Designing a small binder for the bacterial toxin RelE

RelE is the toxin of a bacterial addiction module, a system that pairs a toxin with its antidote. The binder is a 69-residue miniprotein.

Target sequence: MENYKPYFAPEFLKQTEKHQHLKKILAKKVRLLCENPYANCKSELLVGELKGLRSARVTKSFRIIFTICEECRNRKFQNLVGCSNTICKEMDLKTTIFLTFGTHDMAYSKKPSIK

Starting binder: QSLAEAYRNVSNFQPGSALFKLILAILMLSNEDVDKVDVEEVEELAKKAKSKEELVKALEEYLKKKEQQ

This is the structural model for those sequences.
């Protein structure tokens, strides 16, 4: 089985520090999204302003917003999150980019950034 | 899967974030080991690590002790 490498955007880490009560399940979900970011954690493509990004379920209320470098490159959504050619050049195509984390309303309220 | 292989999944190390180090430690475990660890114990050893190499070493020692129990 081919594993994906994780990249943690600063906003993802900041939001996870706010919800340390979820640290155990979050760590396991991150691992699952590195094993199969397309199938695990009810991964789904987003629509609307976040079209091209993915969400994963952590709990009933909490979501991870992420993207996959190979999918972003193939579908040309790099500018959506500041995934420049320089950033993509440094990342393996098999990379799961963890952009943000929060409740459903909070996670979708702002355009996330890799930076 | 060895800890060395799990180590290659790490893109950056942030020694100032305990949660980052916990997540990284969980990523370094084999599928067999991930169900055997106590997450709170792994967090405690991860907090002390100042580098990826220290984290790997601490996790290997932890797993060795768990096998002896």
């Amino acid at each position: 089985m081919e594993n994906y490498k994780p990249y943690f955007a600063p906003e993802f880490l900041k939001q996870t520090e706010k919800h340390q009560h979820l640290k155990k399940i979050l760590a396991k979900k991150v691992r699952l999204l590195c094993e199969n970011p397309y199938a695990n954690c009810k991964s789904e493509l987003l629509v609307g302003e976040l079209k091209g990004l993915r969400s994963a379920r952590v709990t009933k209320s909490f979501r991870i917003i992420f993207t996959i470098c190979e999918e972003c490159r193939n579908r040309k959504f790099q500018n959506l999150v500041g995934c420049s050619n320089t950033i993509c050049k440094e990342m393996d195509l098999k990379t799961t980019i963890f952009l943000t984390f929060g409740t459903h309303d909070m996670a979708y309220s702002k355009k996330p950034s890799i930076k | 899967q060895s800890l060395a292989e799990a180590y290659r999944n790490v893109s950056n190390f942030q020694p100032g974030s305990a949660l980052f180090k916990l997540i990284l430690a969980i990523l370094m475990l084999s599928n067999e080991d991930v169900d055997k660890v106590d997450v709170e114990e792994v967090e405690e050893l991860a907090k002390k690590a100042k580098s990826k190499e220290e984290l790997v070493k601490a996790l290997e020692e932890y797993l060795k002790k768990k096998e002896q129990q």

The site on RelE takes in a strand from K5 to F8, helical stretches from F12 to E17 and K23 to E35, and the loop residues N3 and Q20. All structures and binding effects described here are computed predictions, and none is measured. The starting binder has no reliably predicted position on the target. Edits always refer to the binder, and each mutant is built from the best design so far and compared with it.

What does I26Y do in the binder's second helix? Result: the mutant performs about the same in silico and is not kept. Tyrosine adds a ring and a hydroxyl, but neither version has a dependable placement on RelE.

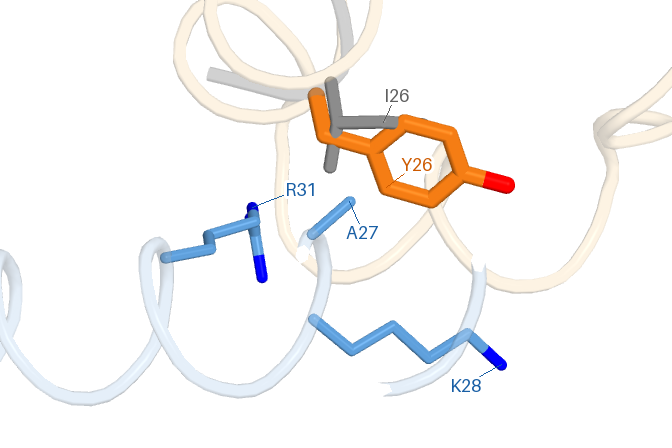
I26Y near target A27, K28 and R31, with the old side chain gray, the new one orange and target residues blue. Dashes in these pictures mark polar contacts in a single prediction; the description keeps to bonds found in a majority of the models.

How does L19M, in the same helix, fare? Result: it underperforms in silico and is dropped. Methionine is more flexible than leucine, but with the complex still uncertain, no contact accounts for the decline.

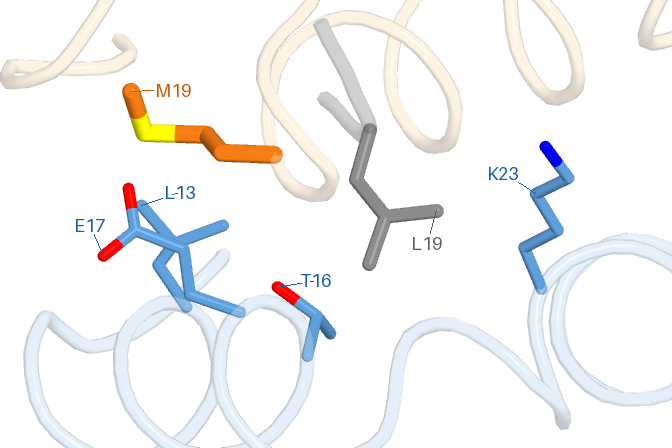
L19M with target L13, T16, E17 and K23.

What about N9Q/S17T/V39S, with two edits in loops and one in the fourth helix? Result: the combination underperforms in silico. The binder still has no settled orientation, and the three effects cannot be separated.

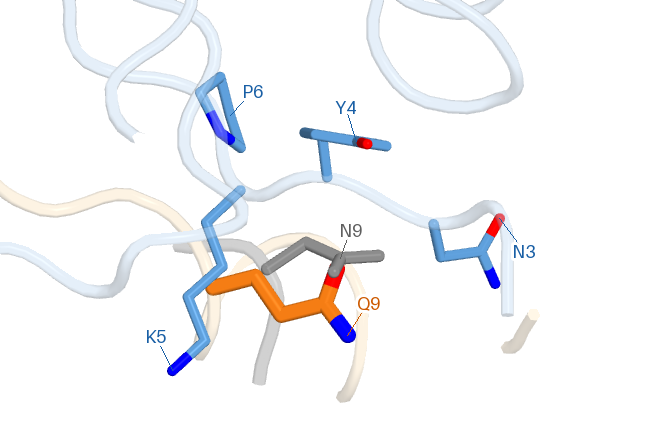
N9Q with target N3, Y4, K5 and P6.

What happens with L27V in the second helix? Result: the starting design outperforms this mutant in silico. Valine is shorter than leucine and generally less suited to helices, but there is no trustworthy interface to explain the outcome.

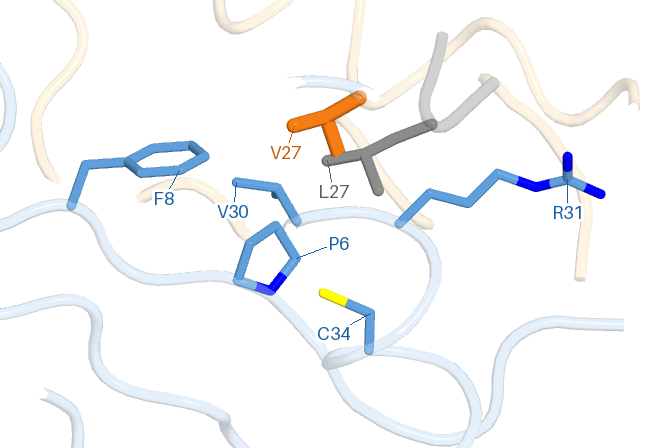
L27V with target P6, F8, V30, R31 and C34.

How does L19E/S30N/V39T compare? Result: it underperforms in silico. Two hydrophobic helix positions become charged or polar, and a loop serine becomes asparagine. The placement remains unresolved, and no single edit can be blamed.

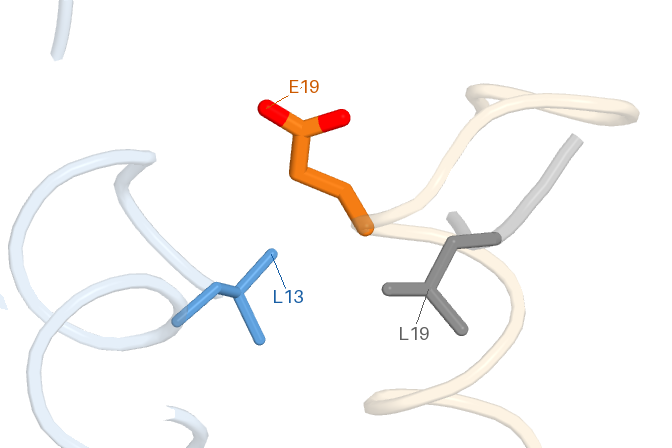
L19E with target L13, the old binder laid onto the new pose.

What does N31K do in the third helix? Result: the mutant is about level in silico, so the starting design stays. The added positive charge leaves the binder's position as uncertain as before.

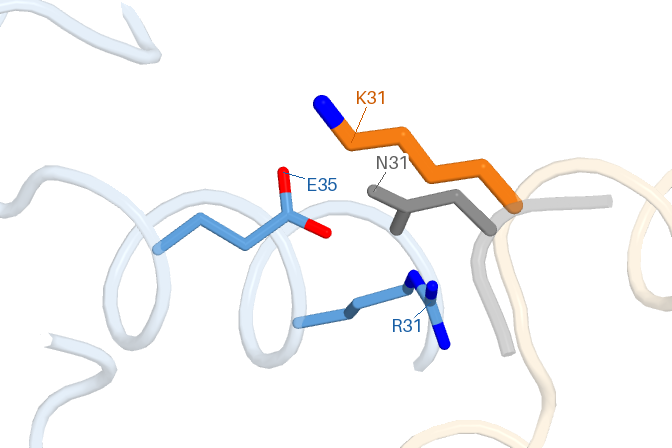
N31K with target R31 and E35.

What about L19M/N31K/E40D, spanning the second, third and fourth helices? Result: it outperforms the starting design in silico and becomes the best design so far. A credible complex now appears. Binder M19 rests against target T16, E17, Q20 and K23 and makes a backbone hydrogen bond to E17. Binder D40 forms salt bridges with target K23 and K24, while binder K31 only grazes target R31.

An acid is a natural partner for those lysines, and neither L19M nor N31K helped alone. That points to E40D or to cooperation among the edits, but E40D is not tested separately. All three carry forward.

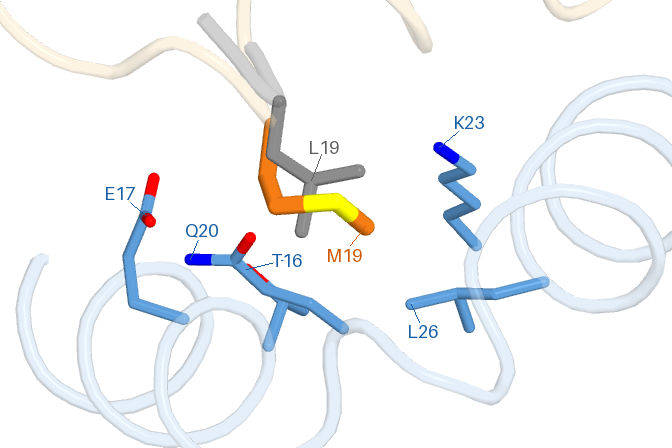
L19M with target T16, E17, Q20, K23 and L26.

How does F20W fare in the second helix? Result: it underperforms in silico and is discarded. Binder F20 lies against target F8 and L13, a hydrophobic pair well suited to a phenyl ring. With tryptophan the complex becomes uncertain again, perhaps because the larger ring does not fit.

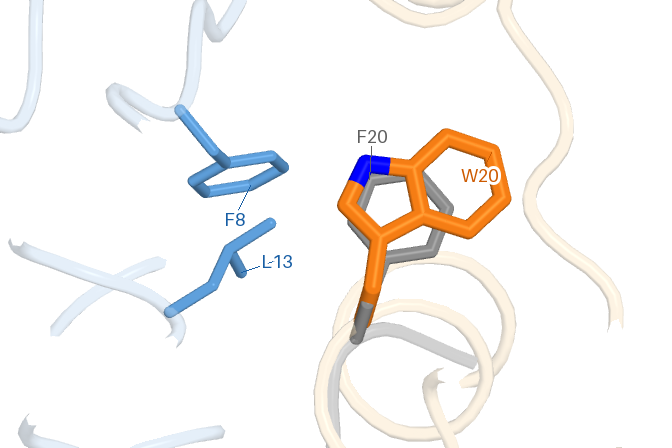
F20W with target F8 and L13.

What does R8Q do in the loop after the first helix? Result: the mutant outperforms the best design so far in silico and replaces it. Binder R8 has no lasting contact with RelE, whereas Q8 leans on target K5 and hydrogen bonds to it. A neutral amide can accept a hydrogen bond from lysine, where arginine would bring a like charge, which may explain the gain.

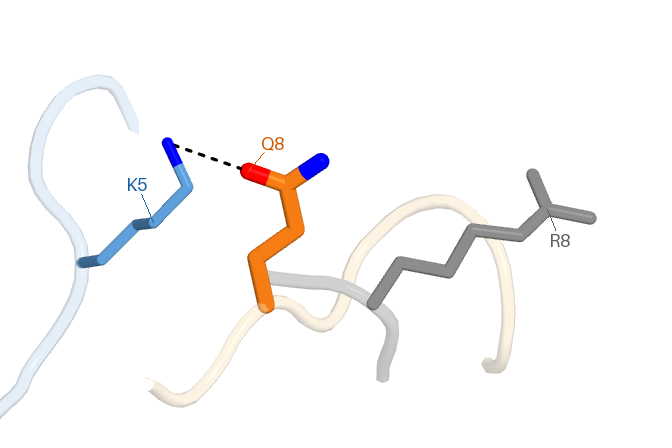
R8Q with target K5.

And Q8M at the same position? Result: performance is about unchanged in silico, and glutamine stays. Methionine loses the contact with target K5, but binder V10 now meets target P6 and binder Q14 meets target L13. These may compensate, or the hydrogen bond may matter less than simply removing arginine.

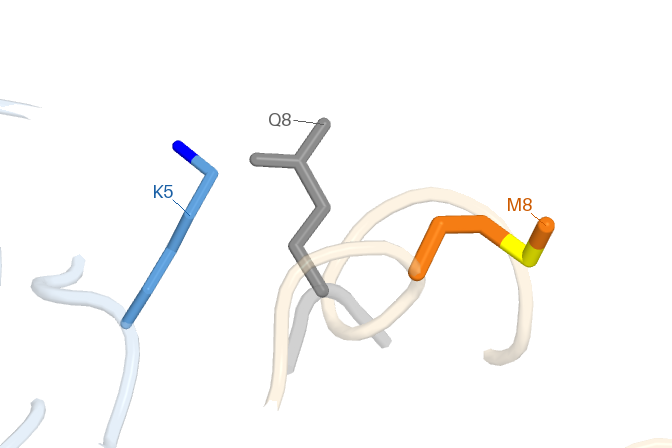
Q8M with target K5.

What does I26Y do on this background? Result: it outperforms in silico and joins the best design so far. Binder I26 touches target A27 and makes a backbone hydrogen bond to target R31. Tyrosine keeps both and also reaches target K28, where a flat ring can lie along the lysine's hydrocarbon stem. Elsewhere, binder V34 packs against target K28, binder D35 forms a salt bridge with it, and binder V39 meets target K23.

This edit made little difference in the starting design, so its value seems to depend on a binder that is already seated.

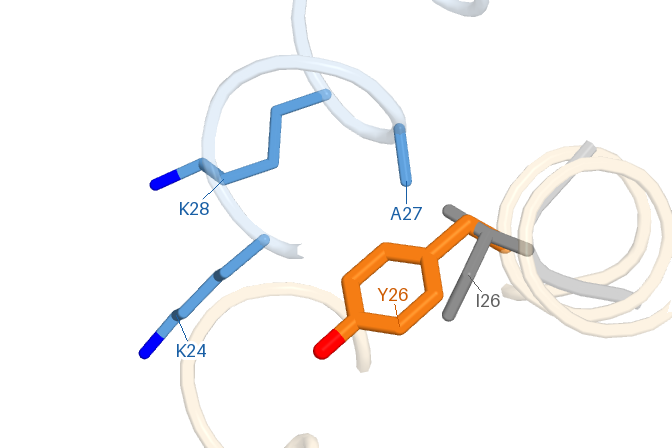
I26Y with target K24, A27 and K28.

How does F20M/S30P/V34L, in the second helix, the following loop and the third helix, compare? Result: it underperforms by a wide margin in silico and is dropped. Binder M20 still touches target F8 and L13, and binder P30 grazes target R31 as serine did. Binder L34 keeps valine's contact with target R31 but loses target K28.

The binder also shifts, losing the backbone hydrogen bond from its A18 to target E17 and the packing of its M19 on target Q20 and its E43 on target K23. This mutant alone cannot say which edit is responsible.

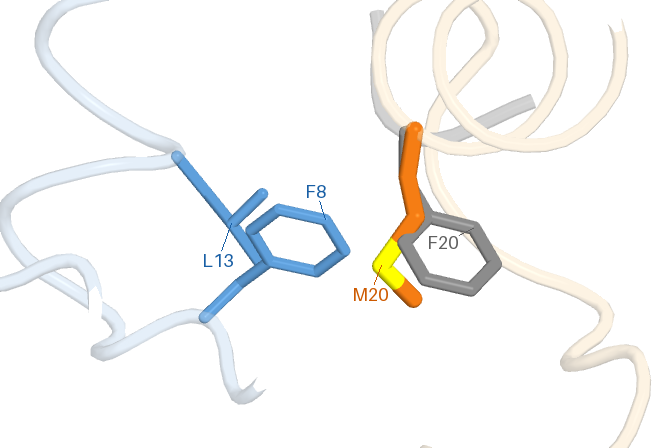
F20M with target F8 and L13.

What about A4V/M19L/V34F, one edit in each of the first three helices? Result: it underperforms badly in silico, and none of the edits is kept. Binder A4 has no regular target contact, but M19 lies across target T16, E17, Q20 and K23, and binder V34 sits against target K28 and R31. After the edits there is no dependable complex. Branched leucine may fit less well than methionine, or phenylalanine may crowd its neighbors, but neither effect is isolated.

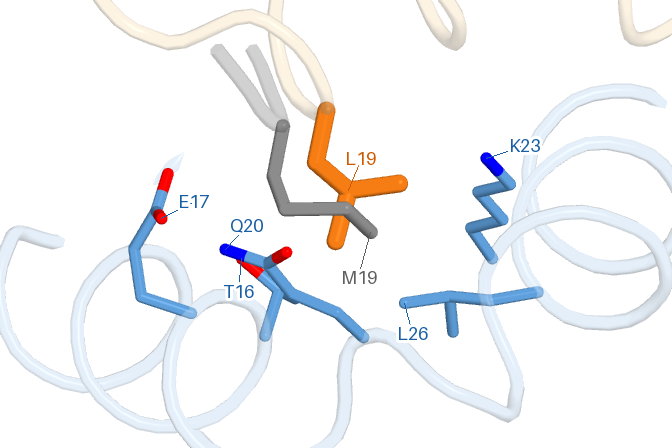
M19L with target T16, E17, Q20, K23 and L26.

What does F20M do alone? Result: the mutant heavily underperforms in silico, so phenylalanine stays. Both side chains touch target F8 and L13, so the contact partners do not explain the loss. Since tryptophan also did worse, this spot probably prefers the particular size and rigid shape of a phenyl ring. F20M could also account for much of the decline in F20M/S30P/V34L.

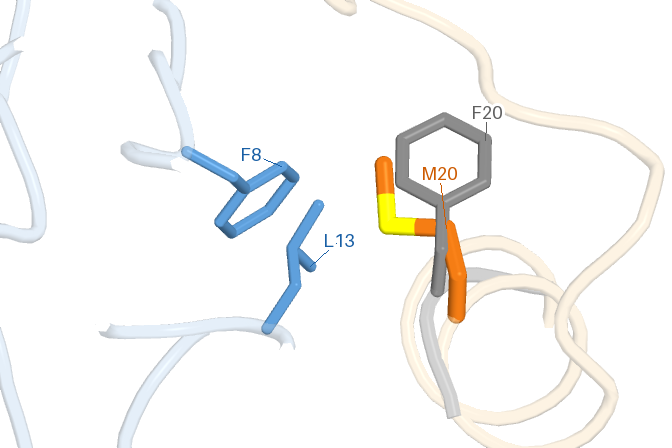
F20M with target F8 and L13.

How does Q8R/I23M/L27V/K31D fare, with edits in a loop and the second and third helices? Result: it outperforms the best design so far in silico, and all four edits carry forward. Binder M23 keeps isoleucine's contacts with target F8, A27 and V30 and extends to target F12 and T16, as a longer, flexible chain can. Binder V27 retains leucine's contacts with target P6, V30 and C34 but gives up target R31.

Binder K31 only brushes target R31 and E35, whereas D31 forms a salt bridge with R31, at the price of sitting near the like-charged E35. At binder position 8, glutamine no longer has a steady contact by this stage, and neither does the returning arginine. The backbone hydrogen bonds from binder A18 to target E17 and binder Y26 to target R31 disappear. Wider hydrophobic packing and the new charge pair plausibly outweigh those losses, though no edit can take sole credit.

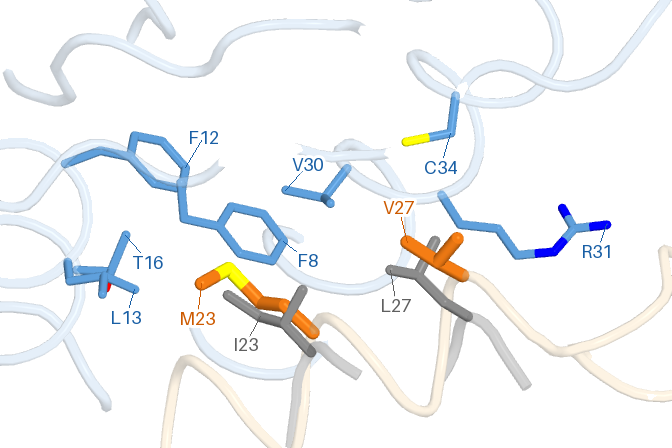
I23M and L27V with target F8, F12, L13, T16, V30, R31 and C34.

What happens with L22M in the second helix? Result: it underperforms in silico, and leucine stays. Methionine keeps leucine's contact with target K23 and adds target A27. Binder N12 also meets target Y7, and binder Y26 regains its backbone hydrogen bond to target R31. However, binder S17 loses its hydrogen bond to target E17, binder M19 leaves target Q20, and binder M23 leaves target T16. The contacts given up appear to be worth more than those gained.

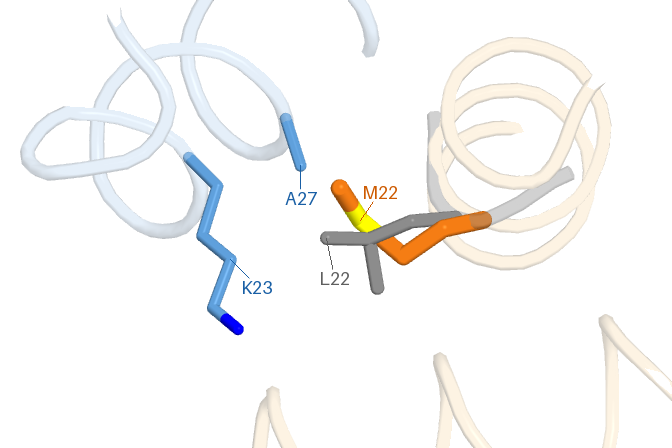
L22M with target K23 and A27.

What about S17G/L29H/V39L/D40L, with two edits in loops and two in the fourth helix? Result: it underperforms by a large margin in silico and is discarded. Glycine lacks the hydroxyl of binder S17, and the hydrogen bond to target E17 fades to a glancing touch. Binder H29 loses leucine's backbone hydrogen bond to target R31. Binder L39 gives up valine's packing on target K23 and K24, and uncharged L40 cannot replace the aspartate's salt bridge to K23.

The binder shifts as well, pulling its M19 off target T16, E17 and Q20. Losing several polar anchors is a likely cause, but their shares are unknown.

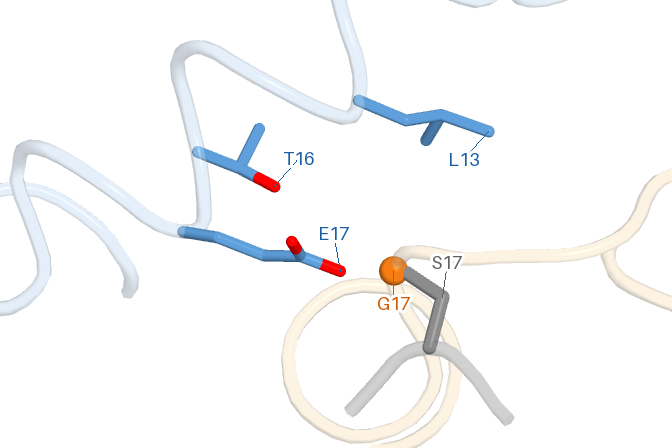
S17G with target L13, T16 and E17.

What does L29M do in the loop after the second helix? Result: it roughly ties in silico and is not adopted. Both residues hydrogen bond to target R31 through the backbone, which may be why the swap is tolerated. New contacts from binder Y7 to target P6 and binder V10 to target K5 bring no clear benefit.

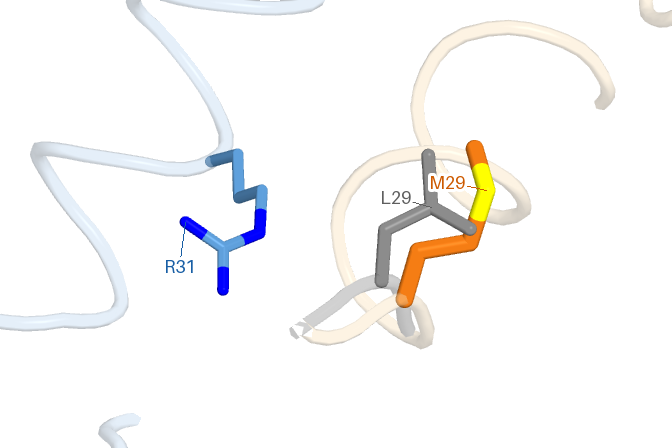
L29M with target R31.

The overall best design is the one produced by Q8R/I23M/L27V/K31D. It far outperforms the start in silico and has a confidently predicted interface. With position 8 back to arginine, its net edits are L19M/I23M/I26Y/L27V/N31D/E40D.

Final binder: QSLAEAYRNVSNFQPGSAMFKLMLAYVMLSDEDVDKVDVDEVEELAKKAKSKEELVKALEEYLKKKEQQ

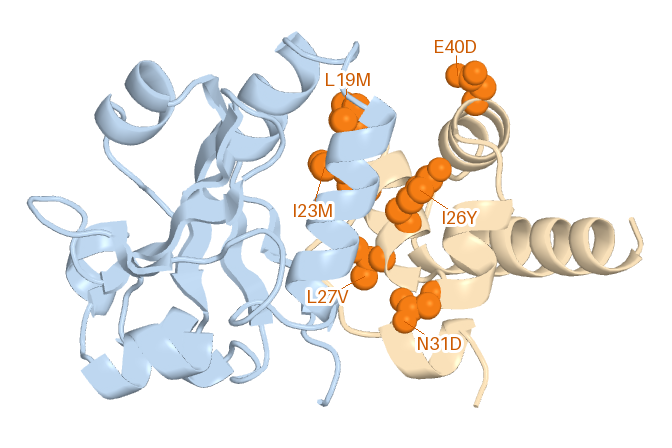
The whole final complex, with the target pale blue, the binder pale orange and the side chains that differ from the start as orange spheres.

For this target, the predictions favor a hydrophobic helix face flanked by acidic residues. On the binder's second helix, the clearest preferences are phenylalanine at 20 against target F8 and L13, tyrosine at 26 against target A27 and K28, and leucine over methionine at 22 beside target K23. Binder M19 covers target T16, E17, Q20 and K23, binder M23 reaches target F8, F12, T16, A27 and V30, and binder V27 meets target P6, V30 and C34. Those three are favored only as parts of combinations.

Around that core, the modelled interface pairs acids with RelE's basic residues: binder D31 with target R31, binder D35 with target K28, and binder D40 and E43 with target K23. It also uses a hydrogen bond from binder S17 to target E17, a backbone hydrogen bond from binder L29 to target R31, and compact valines at binder positions 34 and 39.

The predictions argue against tryptophan or methionine at binder position 20 and against stripping several polar anchors at once. Larger side chains at binder positions 34 and 39 also call for caution, though they appear only alongside other edits.